Researcher: The target is the chemotaxis protein CheW from Gammaproteobacteria: MANEIRGIMIPVSKEKKVLLPNAIIAEVVSYDDIKKVDNAPDWLLGNINWRGYDIPLICYETLSTGKNLDGKITGRVAVIKALGDIEKMPYFAMLVEGVPRLQLVTQGDLQVHEMEDEENNAIASRVTIAEDMSEIPNIRYIEHILNVSLHS

The starting design is a 90-residue minibinder: QSASEPMAMGYEMALVAYATWFQEYLLLLRLALPKLGANSRLRRRFRLLFDELEEEFEEEFEEFLERFRRFFEEEERRRRRRRRRRRRRR

A model of the two together, with the target as the first chain:
Amino acid sequence: MANEIRGIMIPVSKEKKVLLPNAIIAEVVSYDDIKKVDNAPDWLLGNINWRGYDIPLICYETLSTGKNLDGKITGRVAVIKALGDIEKMPYFAMLVEGVPRLQLVTQGDLQVHEMEDEENNAIASRVTIAEDMSEIPNIRYIEHILNVSLHS
Amino acid sequence: QSASEPMAMGYEMALVAYATWFQEYLLLLRLALPKLGANSRLRRRFRLLFDELEEEFEEEFEEFLERFRRFFEEEERRRRRRRRRRRRRR
Repeated sequence: MANEIRGIMIPVSKEKKVLLPNAIIAEVVSYDDIKKVDNAPDWLLGNINWRGYDIPLICYETLSTGKNLDGKITGRVAVIKALGDIEKMPYFAMLVEGVPRLQLVTQGDLQVHEMEDEENNAIASRVTIAEDMSEIPNIRYIEHILNVSLHS
Repeated sequence: QSASEPMAMGYEMALVAYATWFQEYLLLLRLALPKLGANSRLRRRFRLLFDELEEEFEEEFEEFLERFRRFFEEEERRRRRRRRRRRRRR
């Protein structure tokens, strides 16, 4: 039977893309203002207003590597539908640094790579598909640390 | 802010939509399940993550269904209260 998914490749920095199901993405939009969160870690940029929601905005590159993006943050965000506790945080946003592209993912398409540091909990897997390298984020881990950071 | 924005889809559509994107994420992880040697730490780490997420999906989906049921029961209670009020005002 079909083991396939409509995926989306999302550039999150000049060097890194993430691979997620297209179904998890609510919208890719521009943002105006970021409202800072007190005592936030560097990867939690703050809150933005989207369709009347105040939702947290993260930088996946900073979360996954510890390095801040060089340059401005005037790009777009991908609004992601949360997997858990949707009454408290139904959405969060991730910085986008380029043009997202649809990518069909079928059984056997993904080449899975070894990771030098398996303790990076934000990364579920590093993969290549069609000679295009990306990471699958660990969304539930990200939601967990967002909850900790927003409610401390 | 509209507290009803998630509810604009209706409860039936919201339930289907929630199950869809969670299941799509699980499917993506399954498609990325490494076929590495049995002793690979990467394969074991990934399988542990996948198994934990499957358990979480079942728990979250059951909680979603329970929340939906409670909302429906509250709407029925409000309708019954309105009907009883009209009867008592004879």

How does it sit?

Modeller: The binder's first helix lays W21, F22, Y25 and L28 across a largely hydrophobic target surface that includes I5, L20, P21, I24 and L83. Its second helix adds F46 against target A124 and S125, and salt bridges to target E87, E118 and R140. All structures and binding effects here are computed estimates, and only experiments could confirm them.

Researcher: Binder F22 rests on target L83, F64 on I86, and R67 pairs with E87. Is F22E+F64E+R67Q enhancing, neutral or detrimental for affinity?

Modeller: Detrimental, by prediction, and no reliable pose emerges. Putting charges against hydrophobic residues while removing a salt bridge is plausibly costly, but the effects can't be separated.

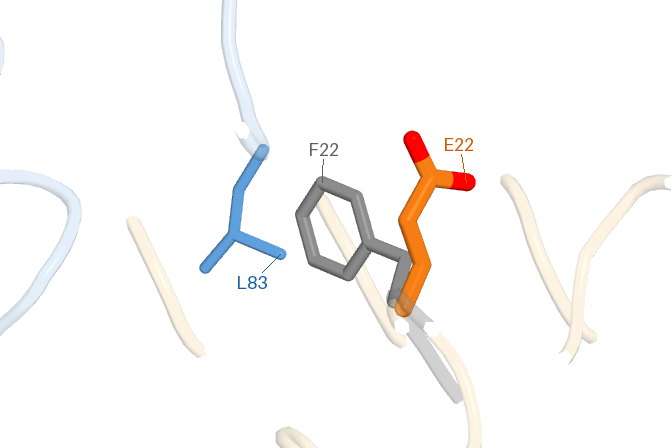
F22E beside target L83, with the old side chain gray, the new one orange and target residues blue. Each close-up shows one of several predicted models, with close polar atoms joined by dashes; the description keeps to bonds found in a majority of the models.

Researcher: A14 has no steady contact, L31 touches target N3, V105 and Q107, and F64 touches I86. Does A14K+L31M+F64L do anything to binding?

Modeller: Yes, it strengthens predicted binding, and this becomes the parent. M31 also reaches target E4 and T106, K14 grazes G84 and I86, and L64 and Y18 lose their contacts. Flexible methionine may fit its site better, though no mutation is isolated.

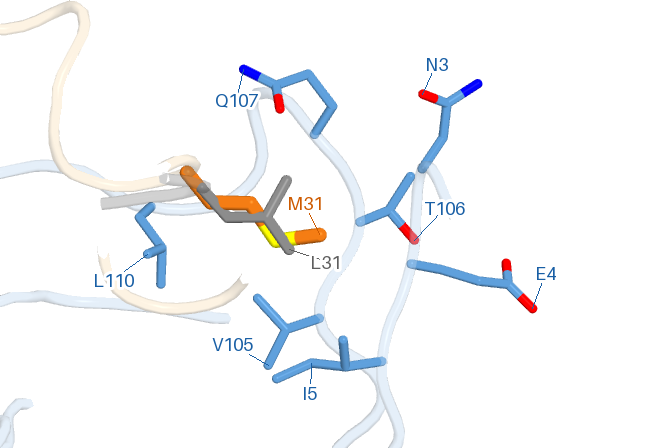
L31M among target N3, E4, V105, T106 and Q107.

Researcher: In this parent, F22 meets target L83, E24 meets P21, and E52 pairs with R140. Does F22I+E24D+E52A hold on as well?

Modeller: No, it's predicted to hold less well. I22 still touches target L83, and D24 touches I5 and P21, but A52 cannot form the salt bridge. That loss or the smaller side chain at 22 could be responsible.

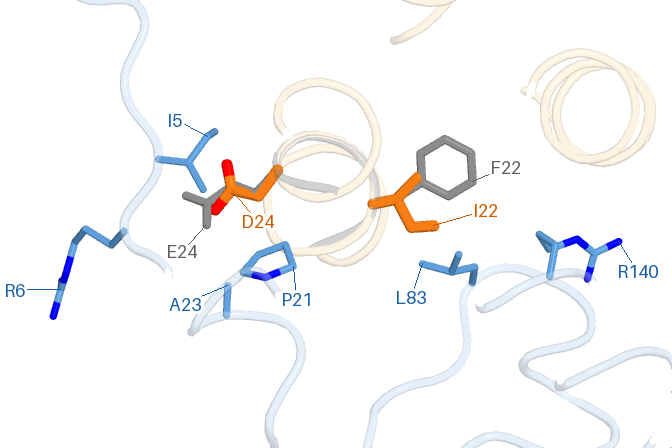
E24D and F22I near target I5, P21 and L83.

Researcher: E63 makes no steady contact. If E63R were the only difference from the parent, would binding stay the same?

Modeller: No, it's expected to decrease. R63 gains a salt bridge to target D85, but binder R43 loses one to E114, and L42 leaves E116. The new pair may not repay those distant losses.

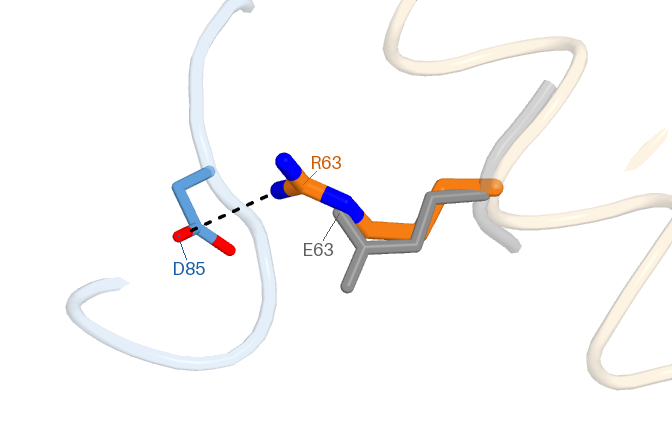
E63R near target D85, with the old binder laid onto the new pose.

Researcher: A17 only brushes target I86. How would you classify A17Q?

Modeller: Enhancing, in the prediction, so it joins the parent. Q17 hydrogen-bonds to the target backbone at A82, L83 and G84. Its amide probably satisfies backbone groups that alanine's methyl can neither reach nor bond with.

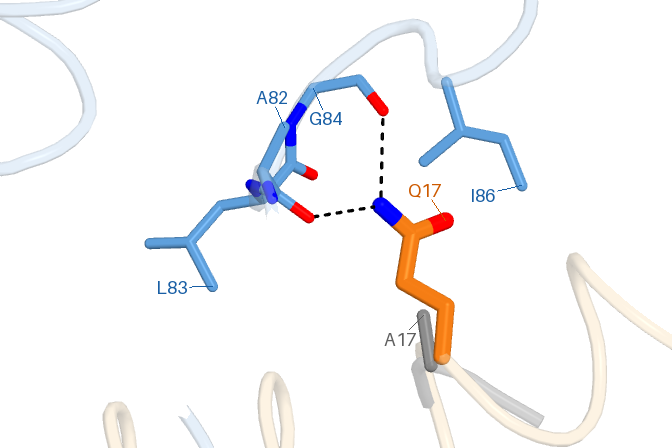
A17Q beside target A82, L83, G84 and I86.

Researcher: Y18 has no lasting contact in this parent. Does Y18F change binding at all?

Modeller: Not really, it's computed to be neutral, and the parent stays. F18 makes no steady contact either, so the hydroxyl seems dispensable here.

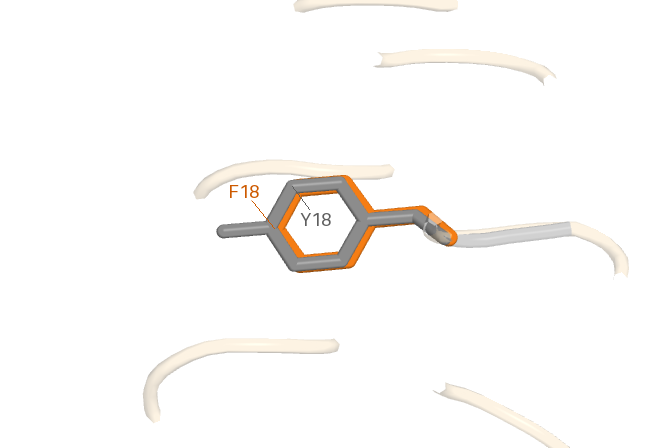
Y18F, with no target residue close enough to draw.

Researcher: M7 has no steady contact, E24 lies against target I5 and P21, and P34 skims V112. Does M7R+E24A+P34L keep as good a grip?

Modeller: No, its modelled grip is weaker. R7 finds no partner, A24 keeps only target P21, and L34 grazes Q107. Binder Q17 loses its backbone bonds while Y18 gains one to target L83. That exchange may hurt, but I can't assign it to one mutation.

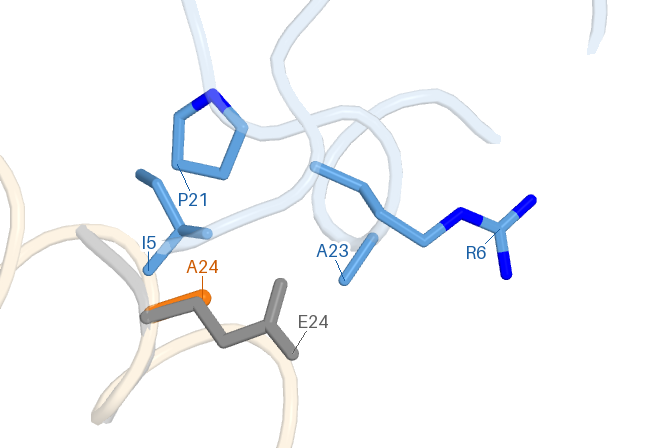
E24A near target I5, R6, P21 and A23.

Researcher: E24 touches target I5 and P21, L36 has no steady partner, and L53 brushes R140. With only E24A+L36N+L53A changed, would binding hold level?

Modeller: No, it's predicted to fall sharply. A24 keeps target P21, while N36 and A53 make no steady contact. The pose shifts, and binder E56 loses its salt bridge to R140. The leucines may support the binder's own shape, though that is an inference.

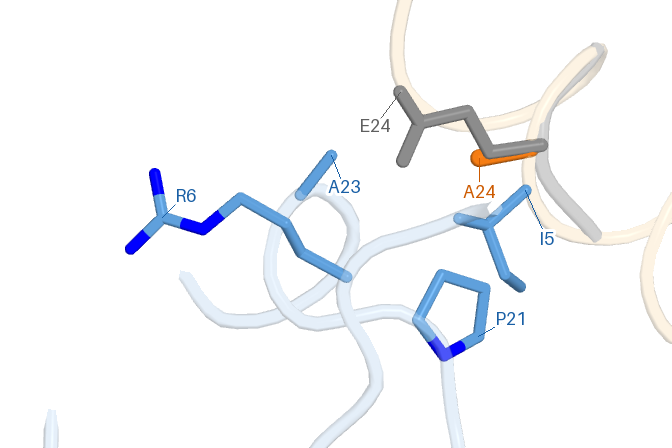
E24A with target I5, R6, P21 and A23.

Researcher: F22 sits against target L83. Is F22S enhancing, neutral or detrimental?

Modeller: Detrimental to predicted affinity. S22 hardly reaches target L83, and new contacts elsewhere, including binder F57 on L83, don't compensate. This single mutation suggests that the ring's hydrophobic bulk matters.

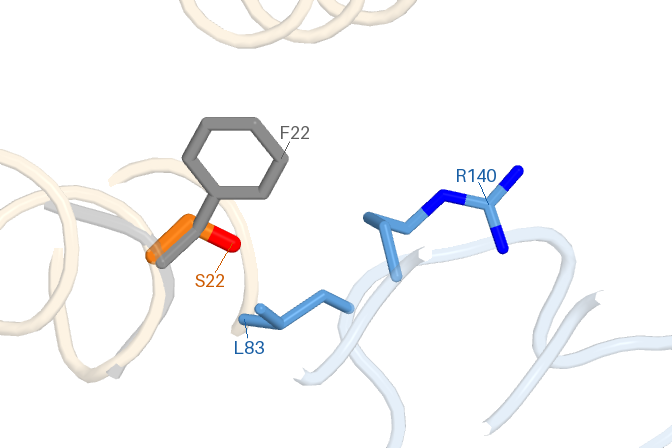
F22S near target L83 and R140.

Researcher: K14 touches target I86, Q17 bonds to the A82–G84 backbone, and F46 covers A124 and S125. Does K14N+Q17V+F46I affect binding?

Modeller: Yes, it weakens computed binding. N14 loses contact, V17 only grazes target K81, and I46 scarcely meets A124 and S125. Valine's side chain cannot hydrogen-bond, a likely cost, although all three positions give something up.

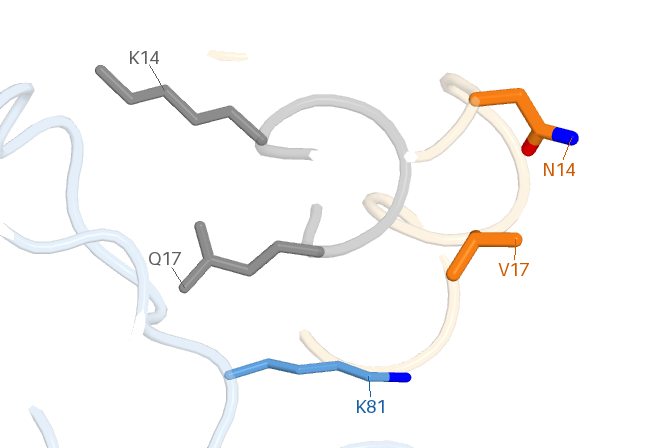
Q17V and K14N near target K81, with the old binder laid onto the new pose.

Researcher: M13 brushes target I86, and R41 pairs with E118. Y25 nestles against target L20, P21, L83 and I139, bonding to the backbone of P137 and I139. Does M13V+Y25Q+R41H hold on as well as the parent?

Modeller: No, it's predicted to hold far less well, with no trustworthy pose. I suspect Y25Q most, since glutamine lacks tyrosine's broad ring and reach, but the other mutations may contribute.

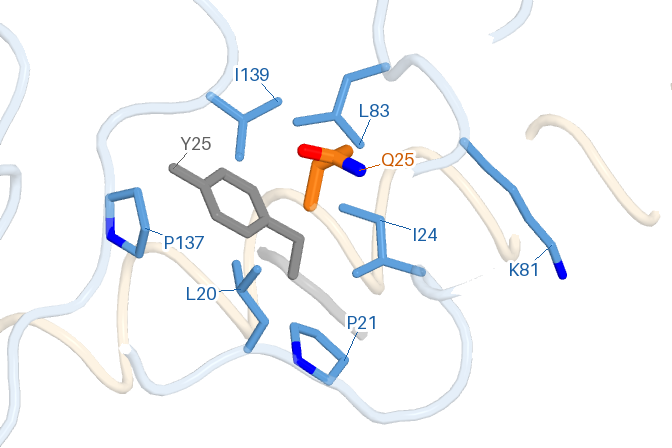
Y25Q amid target L20, P21, L83, P137 and I139, with the variant laid onto the earlier design's pose.

Researcher: E63 still has no steady partner, but the parent now carries Q17. Would E63R alone leave binding unchanged?

Modeller: No, predicted binding drops steeply. R63 makes no steady contact this time, and Q17 loses its backbone bonds as Y18 moves onto target L83 and I86. The effect looks indirect, and the contacts don't reveal its cause.

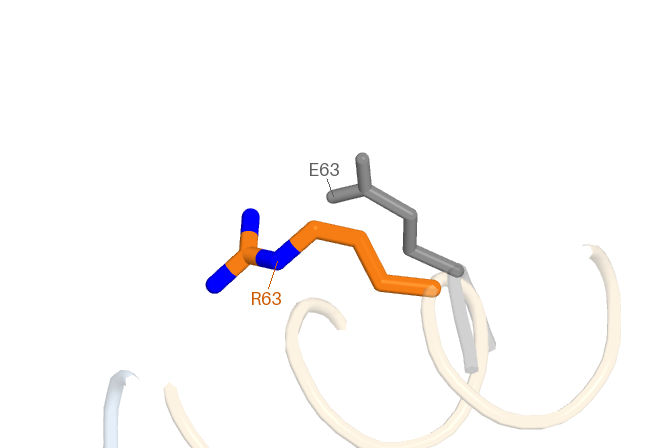
E63R, with the old binder laid onto the new pose and no target residue close enough to draw.

Researcher: Q1 and E58 have no steady contacts, and E24 touches target I5 and P21. How do you classify Q1M+E24A+E58K?

Modeller: Enhancing, as modelled, making this the parent. Binder M1 and K58 stay out of contact, A24 keeps target P21, and K35 gains bonds to the backbone of Q107 and L110. Removing a charge beside a hydrophobic patch might help, but E24A also appears in two poorer designs, so the credit stays with the combination.

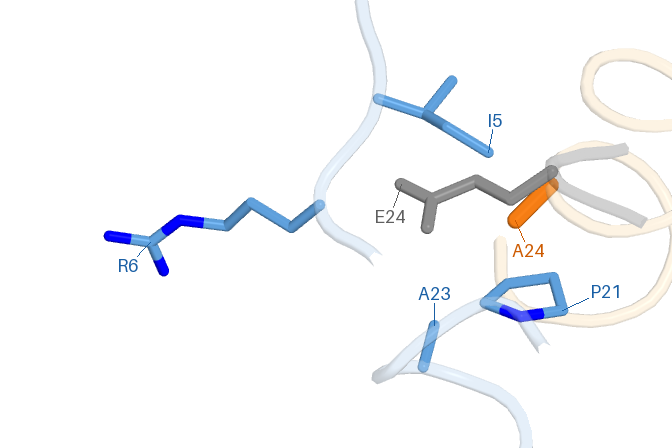
E24A beside target I5, R6, P21 and A23.

Researcher: L28 contacts target I5, L19, L20, P21 and I136. Does L28I do anything?

Modeller: Not really, predicted binding is about the same, so L28 stays. I28 keeps target I5, P21 and I136 but loses L19 and L20. Similar hydrophobic bulk apparently suffices.

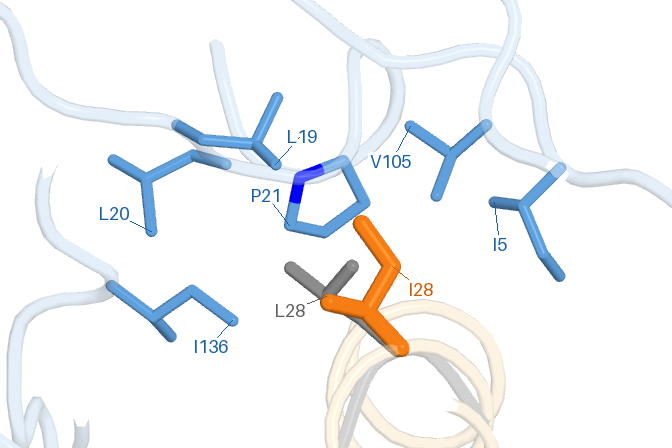
L28I among target I5, L19, L20, P21 and I136.

Researcher: W21 lies on target A23, I24 and K81 and bonds to the A82 backbone. F22 meets target L83, and R30 skims M1, A2 and Q107. Does W21H+F22L+R30T hold on as well?

Modeller: No, it's expected to hold much less well. H21 and L22 keep the same partners, T30 has none, and Q17 loses its backbone bonds. Smaller side chains may fill the site less fully despite touching the same residues, though no mutation is tested alone.

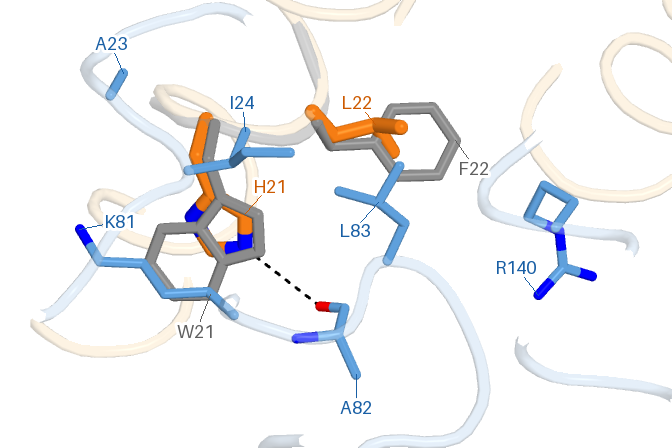
W21H and F22L near target A23, I24, K81, A82 and L83.

Researcher: Which design is best overall?

Modeller: The one carrying Q1M+A14K+A17Q+E24A+L31M+E58K+F64L, predicted to bind far better than the start, with a confidently modelled interface: MSASEPMAMGYEMKLVQYATWFQAYLLLLRMALPKLGANSRLRRRFRLLFDELEEEFKEEFEELLERFRRFFEEEERRRRRRRRRRRRRR

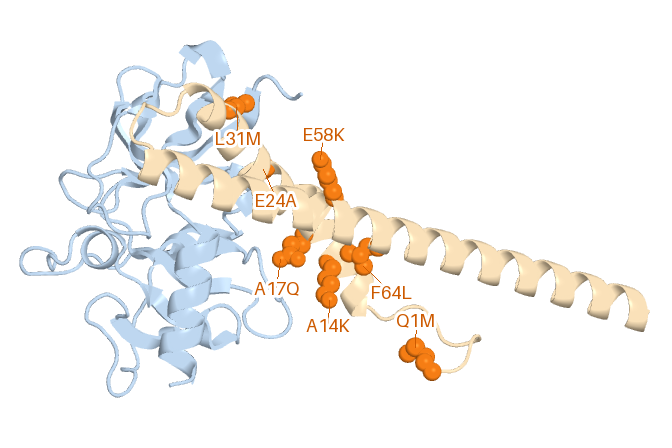
The final complex, with the target pale blue, the binder pale orange and side chains that differ from the start as orange spheres.

Researcher: What does this target want from a binder?

Modeller: The predictions favor large aromatics at binder positions 21, 22 and 25, covering the target surface around P21, I24 and L83, with tyrosine also bonding to the P137 and I139 backbone. They favor glutamine at 17 for the target's A82–G84 backbone, and leucine or isoleucine at 28. In the best design, M31 lies against target V105–Q107, K35 and R45 bond to target backbone, F46 covers A124 and S125, and E56 pairs with R140. Positions 17 and 22 have the clearest support, from single mutations. The predictions argue against shrinking the interface aromatics, putting arginine at 63, or making changes that cost Q17 its hydrogen bonds.